Mutating a nanobody against a DUF2314 domain-containing protein

Target, a DUF2314 domain-containing protein from Pseudomonadota: MMKFALMLLPLFSGLSYAAEKIADKHQMVNVQDKNMAMAMEKARSTLDSFLAMSRNPPAGATGFKLKVMMSDDNGVEHFWMSPFKEVNSGFAGILANEPKVVKSVEWGKFYVFKREQISDWGYERDGKQMGSFTVCALFKSMPKDEVARYKKDYGFTCES

Starting nanobody (VHH): EVQLVESGGGVVQPGGSLRLSCAASGSISSTDALAWYRQAPGKQRELVALIRSRGRTTSADSVKGRFTISRVNAKDTVYLQMNSLRPEDTALYYCYMLRPLRLFPLSYWGQGTLVTVSS

A model of the two together, with the target as the first chain:
């Protein structure tokens, strides 16, 4: 999401000015981290209800997916898994995002993962995105016109 | 919004061939991933073959050398060529499309087409 790691330290002049710019970035990143942490907590606290629904989908509900934290020597990255299934050791799903940081995985392959790695869930019902709390958290740091397009084109309301 | 409609299923003798087609109601983007899944009675749905952007394919071990996935984006169609069919290939075959977006994927399923391999 936000180019936090990639946009560190745009230094312009003077140590005092640079220190203020760095502190402002740290404050903005801390707010974004807090929003993301709250979103992940919401997802984790409601995960069992989501999983029960995915086993017996209501009419009009499709696109059940999980967001999963993965890591390798290159870092940490979160991937959507769609579709997924429950297995004895946890979960298995198809990695549904192009890897950009974690290089040990491939788009479109199956991976086994544990419940503790799950950071979000989502599905679509009657043209609306349900769950996807981390996407809604990212909207708070995105340009308003881009957020409006996501809401219009894909049915995000972000009301819970 | 994309709808996927499969065709080409039917009854075929062991050793025979079938070609499944999946027509998309919207344009297939070069970045979309397309796949065939199958589900036999009493079994879980399983991946048969996947074709990613730039044409890279992956197939289940049970069908390697026998099944080939392909796509013709100009026709918004994906195909599964099934050769040397066996009774264990009997299943409902589903078309699947995964559209990557920056923040989340969209996924689409067809209703399925039945393939029966029996003598």
């Amino acid at each position: 999401m936000m180019k936090f790691a990639l946009m560190l330290l745009p230094l312009f002049s003077g140590l005092s000015y640079a220190a203020e710019k760095i502190a402002d970035k740290h404050q903005m990143v801390n707010v974004q981290d807090k929003n993301m942490a709250m979103a992940m907590e919401k997802a984790r606290s409601t995960l069992d209800s989501f999983l029960a629904m995915s086993r017996n989908p209501p009419a009009g509900a499709t696109g059940f997916k999980l967001k999963v934290m993965m890591s390798d020597d290159n870092g940490v990255e979160h991937f959507w898994m769609s579709p997924f299934k429950e297995v004895n050791s946890g979960f298995a799903g198809i990695l549904a995002n192009e890897p950009k940081v974690v290089k040990s995985v491939e788009w479109g392959k199956f991976y086994v993962f544990k419940r503790e790695q799950i950071s979000d869930w989502g599905y679509e019902r009657d043209g609306k995105q349900m769950g996807s709390f981390t996407v809604c958290a990212l909207f708070k740091s995105m340009p308003k016109d881009e957020v409006a397009r996501y809401k219009k084109d894909y049915g995000f309301t972000c009301e819970s | 919004e994309v709808q996927l409609v499969e065709s080409g299923g039917g009854v075929v003798q062991p050793g025979g061939s079938l070609r499944l087609s999946c027509a998309a109601s919207g344009s297939i983007s070069s970045t979309d991933a397309l796949a065939w899944y199958r589900q036999a009675p009493g079994k879980q749905r399983e991946l048969v073959a996947l074709i990613r952007s730039r044409g890279r394919t992956t197939s289940a071990d049970s069908v390697k050398g026998r099944f080939t996935i392909s796509r013709v984006n100009a026709k918004d169609t994906v195909y599964l060529q099934m050769n040397s069919l066996r009774p264990e290939d009997t299943a409902l075959y589903y078309c699947y499309m995964l559209r990557p977006l920056r923040l989340f994927p969209l996924s689409y399923w067809g209703q399925g087409t039945l393939v029966t391999v029996s003598s």

The site spans a strand surface (target K65, W80, S82, P83, I94, G108), nearby loops (A96, N97, E98, E106, W107) and a largely hydrophobic helical region (V135, F139, Y150, Y154). The binder's CDR3 lies across the strands and reaches the helices, while CDR1 and CDR2 sit near target W107. Both chains are numbered sequentially, without an antibody scheme.

Every structure and effect on binding described here comes from computation, not experiment. Mutations are in the binder, and each variant is compared with the template, the best design so far.

1. T31V+L50D+F104L is computed to be strongly unfavorable. In CDR3, F104 nestles among target K65, W80, Q129, Y150, Y154 and F156, of which leucine keeps only W80, Q129 and F156. CDR2 position 50 moves from target G108 to W107, and CDR1 position 31 loses its faint touch on W107. The pose shifts, breaking the salt bridge from binder R52 to target E106. The smaller side chain at 104 is a plausible cause, but is not tested alone.

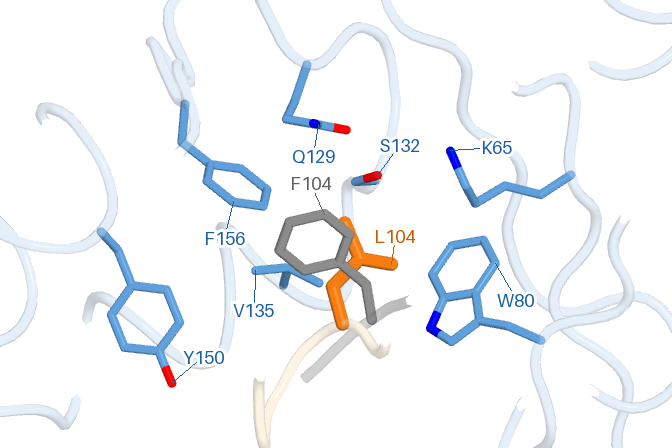
F104L near target K65, W80, Q129 and F156, with the old side chain gray, the new one orange and target residues blue. The close-ups each come from a single predicted structure, whose polar contacts are dashed; the text follows the consensus of the predictions, so the two can differ.

2. R52N+L103I+S107M comes out behind in the prediction. In CDR2, asparagine gives up R52's salt bridge to target E106 and its hydrogen bond to the W107 backbone, and simply rests against W107. In CDR3, I103 stays among the target's helices, but its backbone hydrogen bond switches from W80 to Y150. Binder M107 gains contact with target K65 and S82, while F104 loses Y150 and Y154. The cost cannot be assigned to one mutation.

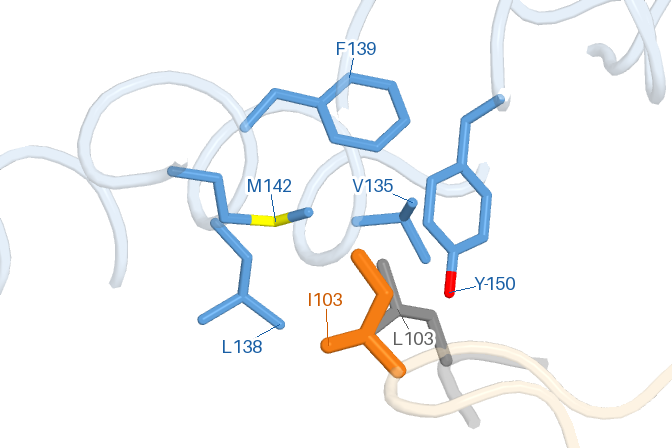
L103I beside target V135, L138, F139, M142 and Y150.

3. R52S+L103R is predicted to be highly deleterious, and no reliable binding pose emerges. Serine is too short to reproduce R52's salt bridge. Arginine puts a charge where L103 lay against target V135, F139, M142 and Y150, probably a poor fit for such oily surroundings.

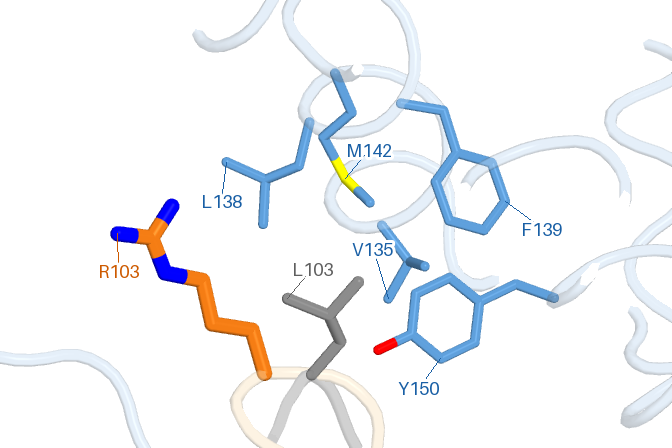
L103R with target V135, F139, M142 and Y150.

4. Y96K+F104Y is predicted to be very harmful, leaving the placement of the binder uncertain. Y96, at the base of CDR3, had covered target P83 and hydrogen-bonded to the S82 backbone. Lysine lacks its flat ring, while tyrosine at 104 adds a hydroxyl to a largely aromatic pocket. Either could be responsible.

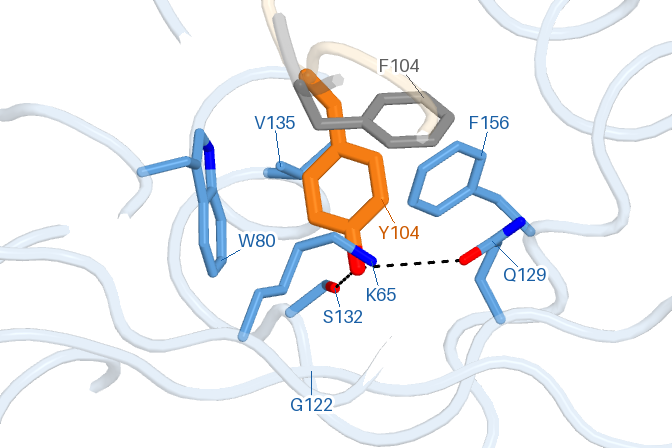
F104Y among target K65, W80, Q129 and F156.

5. F104E falls far behind in the prediction, with no dependable pose. This single mutation shows that position 104 matters. Glutamate likely loses the ring's packing against target W80, Y150, Y154 and F156 and is costly to strip of water, even with K65 nearby.

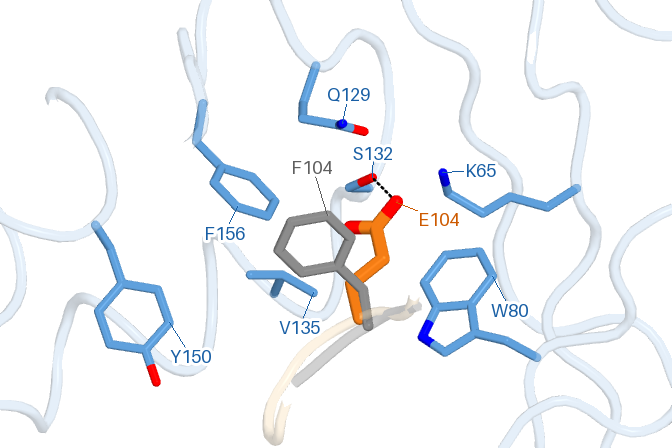
F104E and target K65, W80, Y150 and F156.

6. F104W+S107R is computed to be markedly unfavorable, and the complex cannot be modelled with confidence. Tryptophan keeps aromatic character but may be too large for the pocket. Arginine replaces a binder serine that only grazed target G63 and S82, bringing bulk and charge that could also contribute.

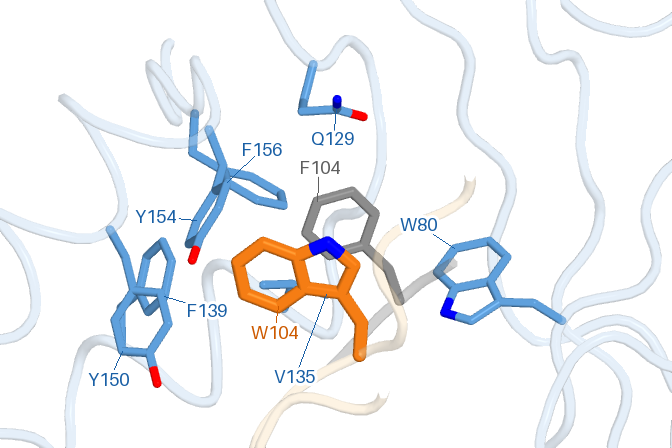
F104W near target W80, Y150, Y154 and F156.

7. A33P+P100D is predicted to be beneficial and becomes the template. In CDR1, P33 keeps alanine's contact with target W107 and adds G108. In CDR3, P100 only leaned on W107, whereas aspartate also hydrogen-bonds to target N97 and the E98 backbone. These gains seem to outweigh the losses, which include binder R52's hydrogen bond to the W107 backbone, though the two mutations cannot be separated here.

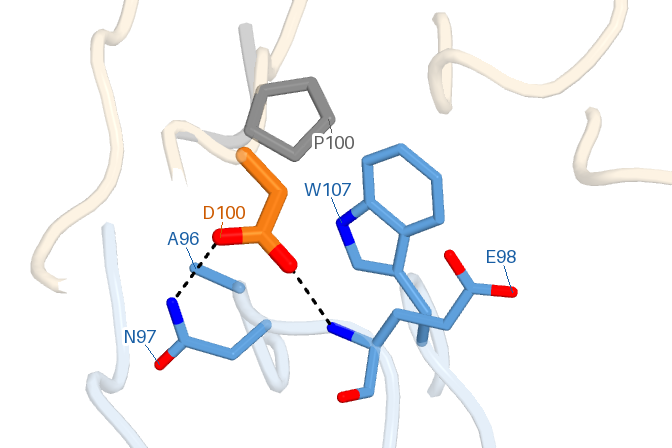
P100D beside target A96, N97, E98 and W107.

8. L98Y+P105F is predicted to be strongly deleterious. Both CDR3 side chains add contacts. Y98 keeps target I94 and A96, trades S82 for W107, and hydrogen-bonds to the G108 backbone. F105 adds target S82 to proline's K65, W80 and A96. Meanwhile binder P33 loses target G108, and R52 loses G108 and K109. The added bulk may displace CDR1 and CDR2, but the contacts do not readily explain so large a drop.

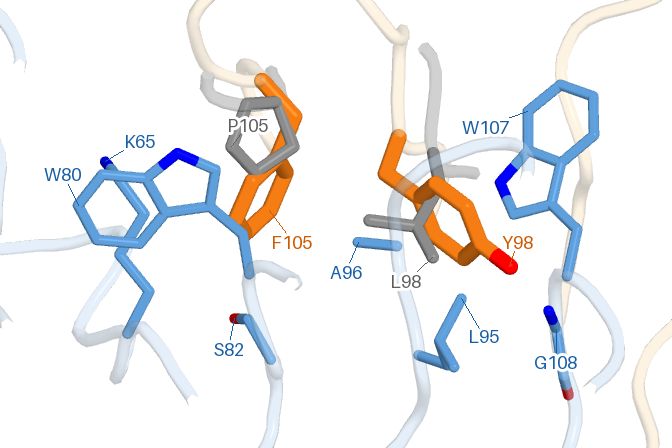
L98Y+P105F with target K65, W80, S82, A96, W107 and G108.

9. R52L+R56Y+F104L comes out far behind in the prediction and yields no trustworthy pose. Both CDR2 arginines formed salt bridges with target E106, which neither replacement can do. Leucine also removes the ring that lay against target W80, Y150, Y154 and F156. This echoes variant 1, again with other mutations clouding the cause.

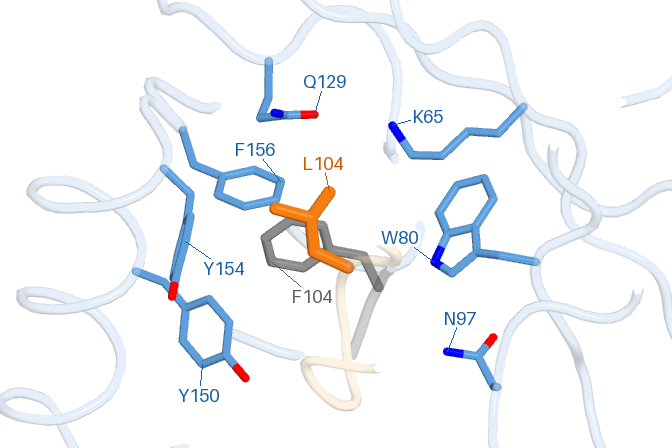
F104L amid target W80, Y150, Y154 and F156.

10. D32N is computed to be unfavorable. This CDR1 position only brushes target W107 with either side chain, and binder S107 even gains a hydrogen bond to target S82. The contacts do not account for the result.

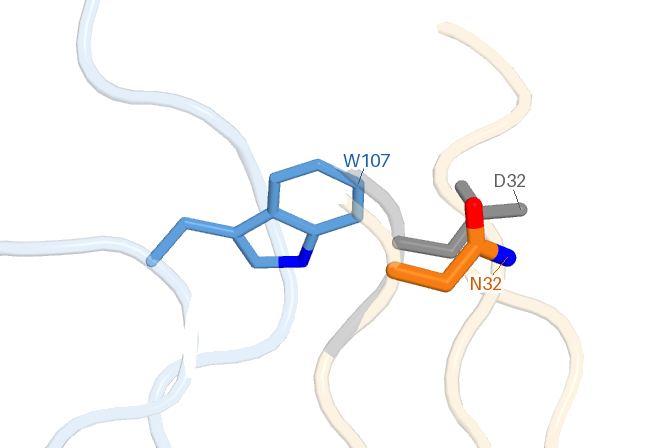
D32N next to target W107.

11. D100H is predicted to be harmful. Histidine still rests on target N97 and W107, but the hydrogen bonds to N97 and the E98 backbone disappear. A new bond from binder S107 to target S82 does not compensate. This suggests that aspartate's value lies in its compact hydrogen-bond acceptor, and that packing alone is insufficient.

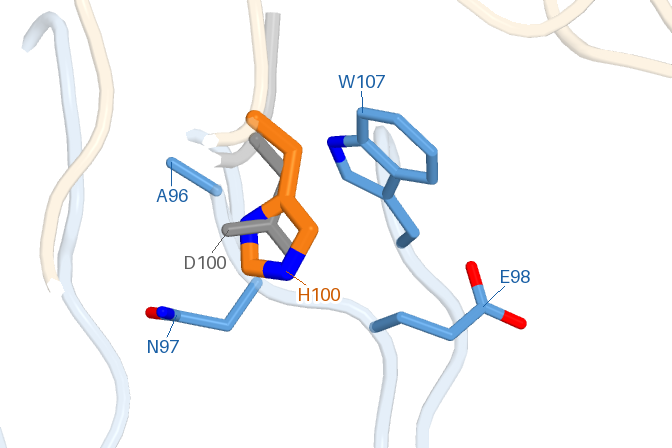
D100H near target N97, E98 and W107.

12. L98I+L103I+P105F comes out ahead in the prediction and is the new template. I98 keeps target I94 and A96 but releases S82, which F105 now covers along with K65, W80 and A96. I103 exchanges target V135 for L138 and retains its backbone hydrogen bond to W80. Binder F104 gains target K65 while losing Y150 and Y154. L103I and P105F each appeared in an earlier losing variant, so their effects may depend on their partners. A ring at 105 perhaps fits better beside isoleucine at 98 than beside tyrosine.

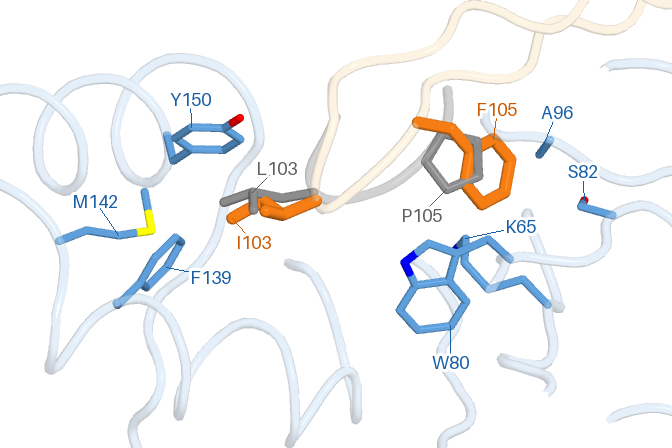
L103I+P105F with target K65, W80, S82, F139, M142 and Y150.

13. L50F is predicted to be very harmful. The CDR2 leucine sat loosely by target I94, G108, K109 and F110, and phenylalanine presses on G108. Elsewhere, binder Y96 loses its hydrogen bond and packing with target S82, and D100 loses its packing with E98. The larger ring may act as a wedge that unseats CDR3.

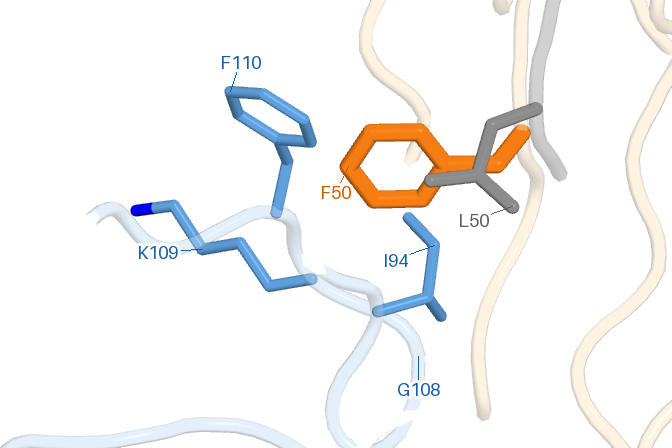
L50F facing target I94, G108, K109 and F110.

14. L101V+I103F+F105K is computed to be highly unfavorable, with no credible pose. Valine shortens a CDR3 side chain that reached target Y154, phenylalanine enlarges the one among L138, F139, M142 and Y150, and lysine brings a positive charge near K65. Poor fit and repulsion are both possible.

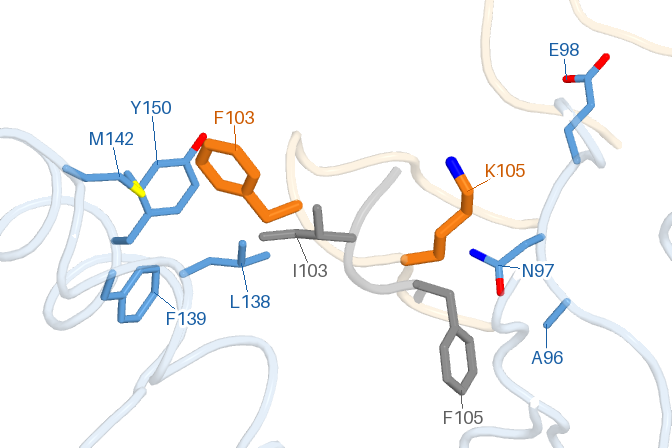
I103F+F105K with target A96, N97, F139, M142 and Y150.

15. R52A is predicted to be helpful and takes over as the template. Alanine gives up the salt bridge to target E106, but keeps contact with E106, G108 and K109 and removes a positive charge close to K109. Neighboring binder S53 gains hydrogen bonds to target E106 and W107, including a backbone-to-backbone one, although Y96 loses a hydrogen bond to target S82. The small side chain probably lets CDR2 settle closer. Asparagine, serine and leucine at 52 came only with other mutations on earlier templates, so those results do not show that arginine is needed.

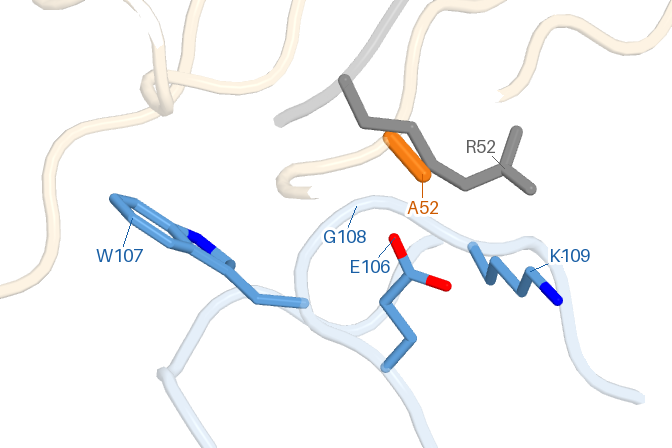
R52A beside target E106, W107, G108 and K109.

16. R56M+R99K is predicted to be neutral, and the template stays. In CDR2, methionine replaces a like-charge approach to target K109 with packing, and binder L50 also reaches K109. CDR3 position 99 only skims target W107 either way. Binder F104 loses contact with target W80, which may offset any gain.

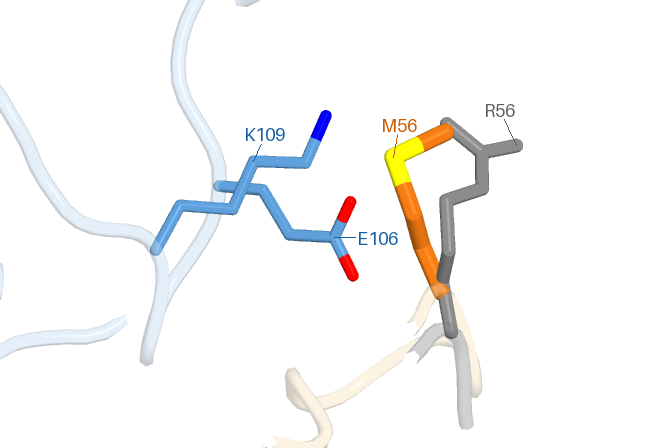
R56M near target E106 and K109.

The best design is variant 15, which carries A33P+R52A+L98I+P100D+L103I+P105F. It comes out far ahead of the start in the prediction, with a confidently modelled interface.

Final sequence: EVQLVESGGGVVQPGGSLRLSCAASGSISSTDPLAWYRQAPGKQRELVALIASRGRTTSADSVKGRFTISRVNAKDTVYLQMNSLRPEDTALYYCYMIRDLRIFFLSYWGQGTLVTVSS

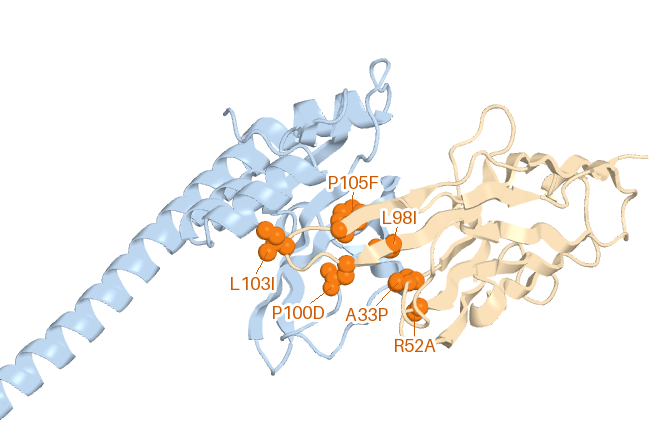
The final complex, with the target pale blue, the binder pale orange and side chains that differ from the start as orange spheres.

For this target, the predictions favor a hydrophobic CDR3 with closely matched side chains. Binder 104 is best left as phenylalanine, against target K65, W80, Q129 and F156. Every variant that changes it does much worse, though only glutamate is tested alone. A branched aliphatic residue suits 103, among target L138, F139, M142 and Y150. I98 and F105, introduced together with I103, cover the surface from target W80 to A96, and binder Y96 stays on target P83.

Along the target's loops, the predictions favor aspartate at binder 100 to hydrogen-bond with N97 and the E98 backbone. Alanine at binder 52 appears to let CDR2 pair with target E106 and W107, with binder P33 resting on W107 and G108.

The predictions argue against a bulky ring at binder 50, histidine at 100, asparagine at 32 and a charge at 104. With less certainty, they also disfavor tyrosine at 98 and positive charges at 96, 103 or 105.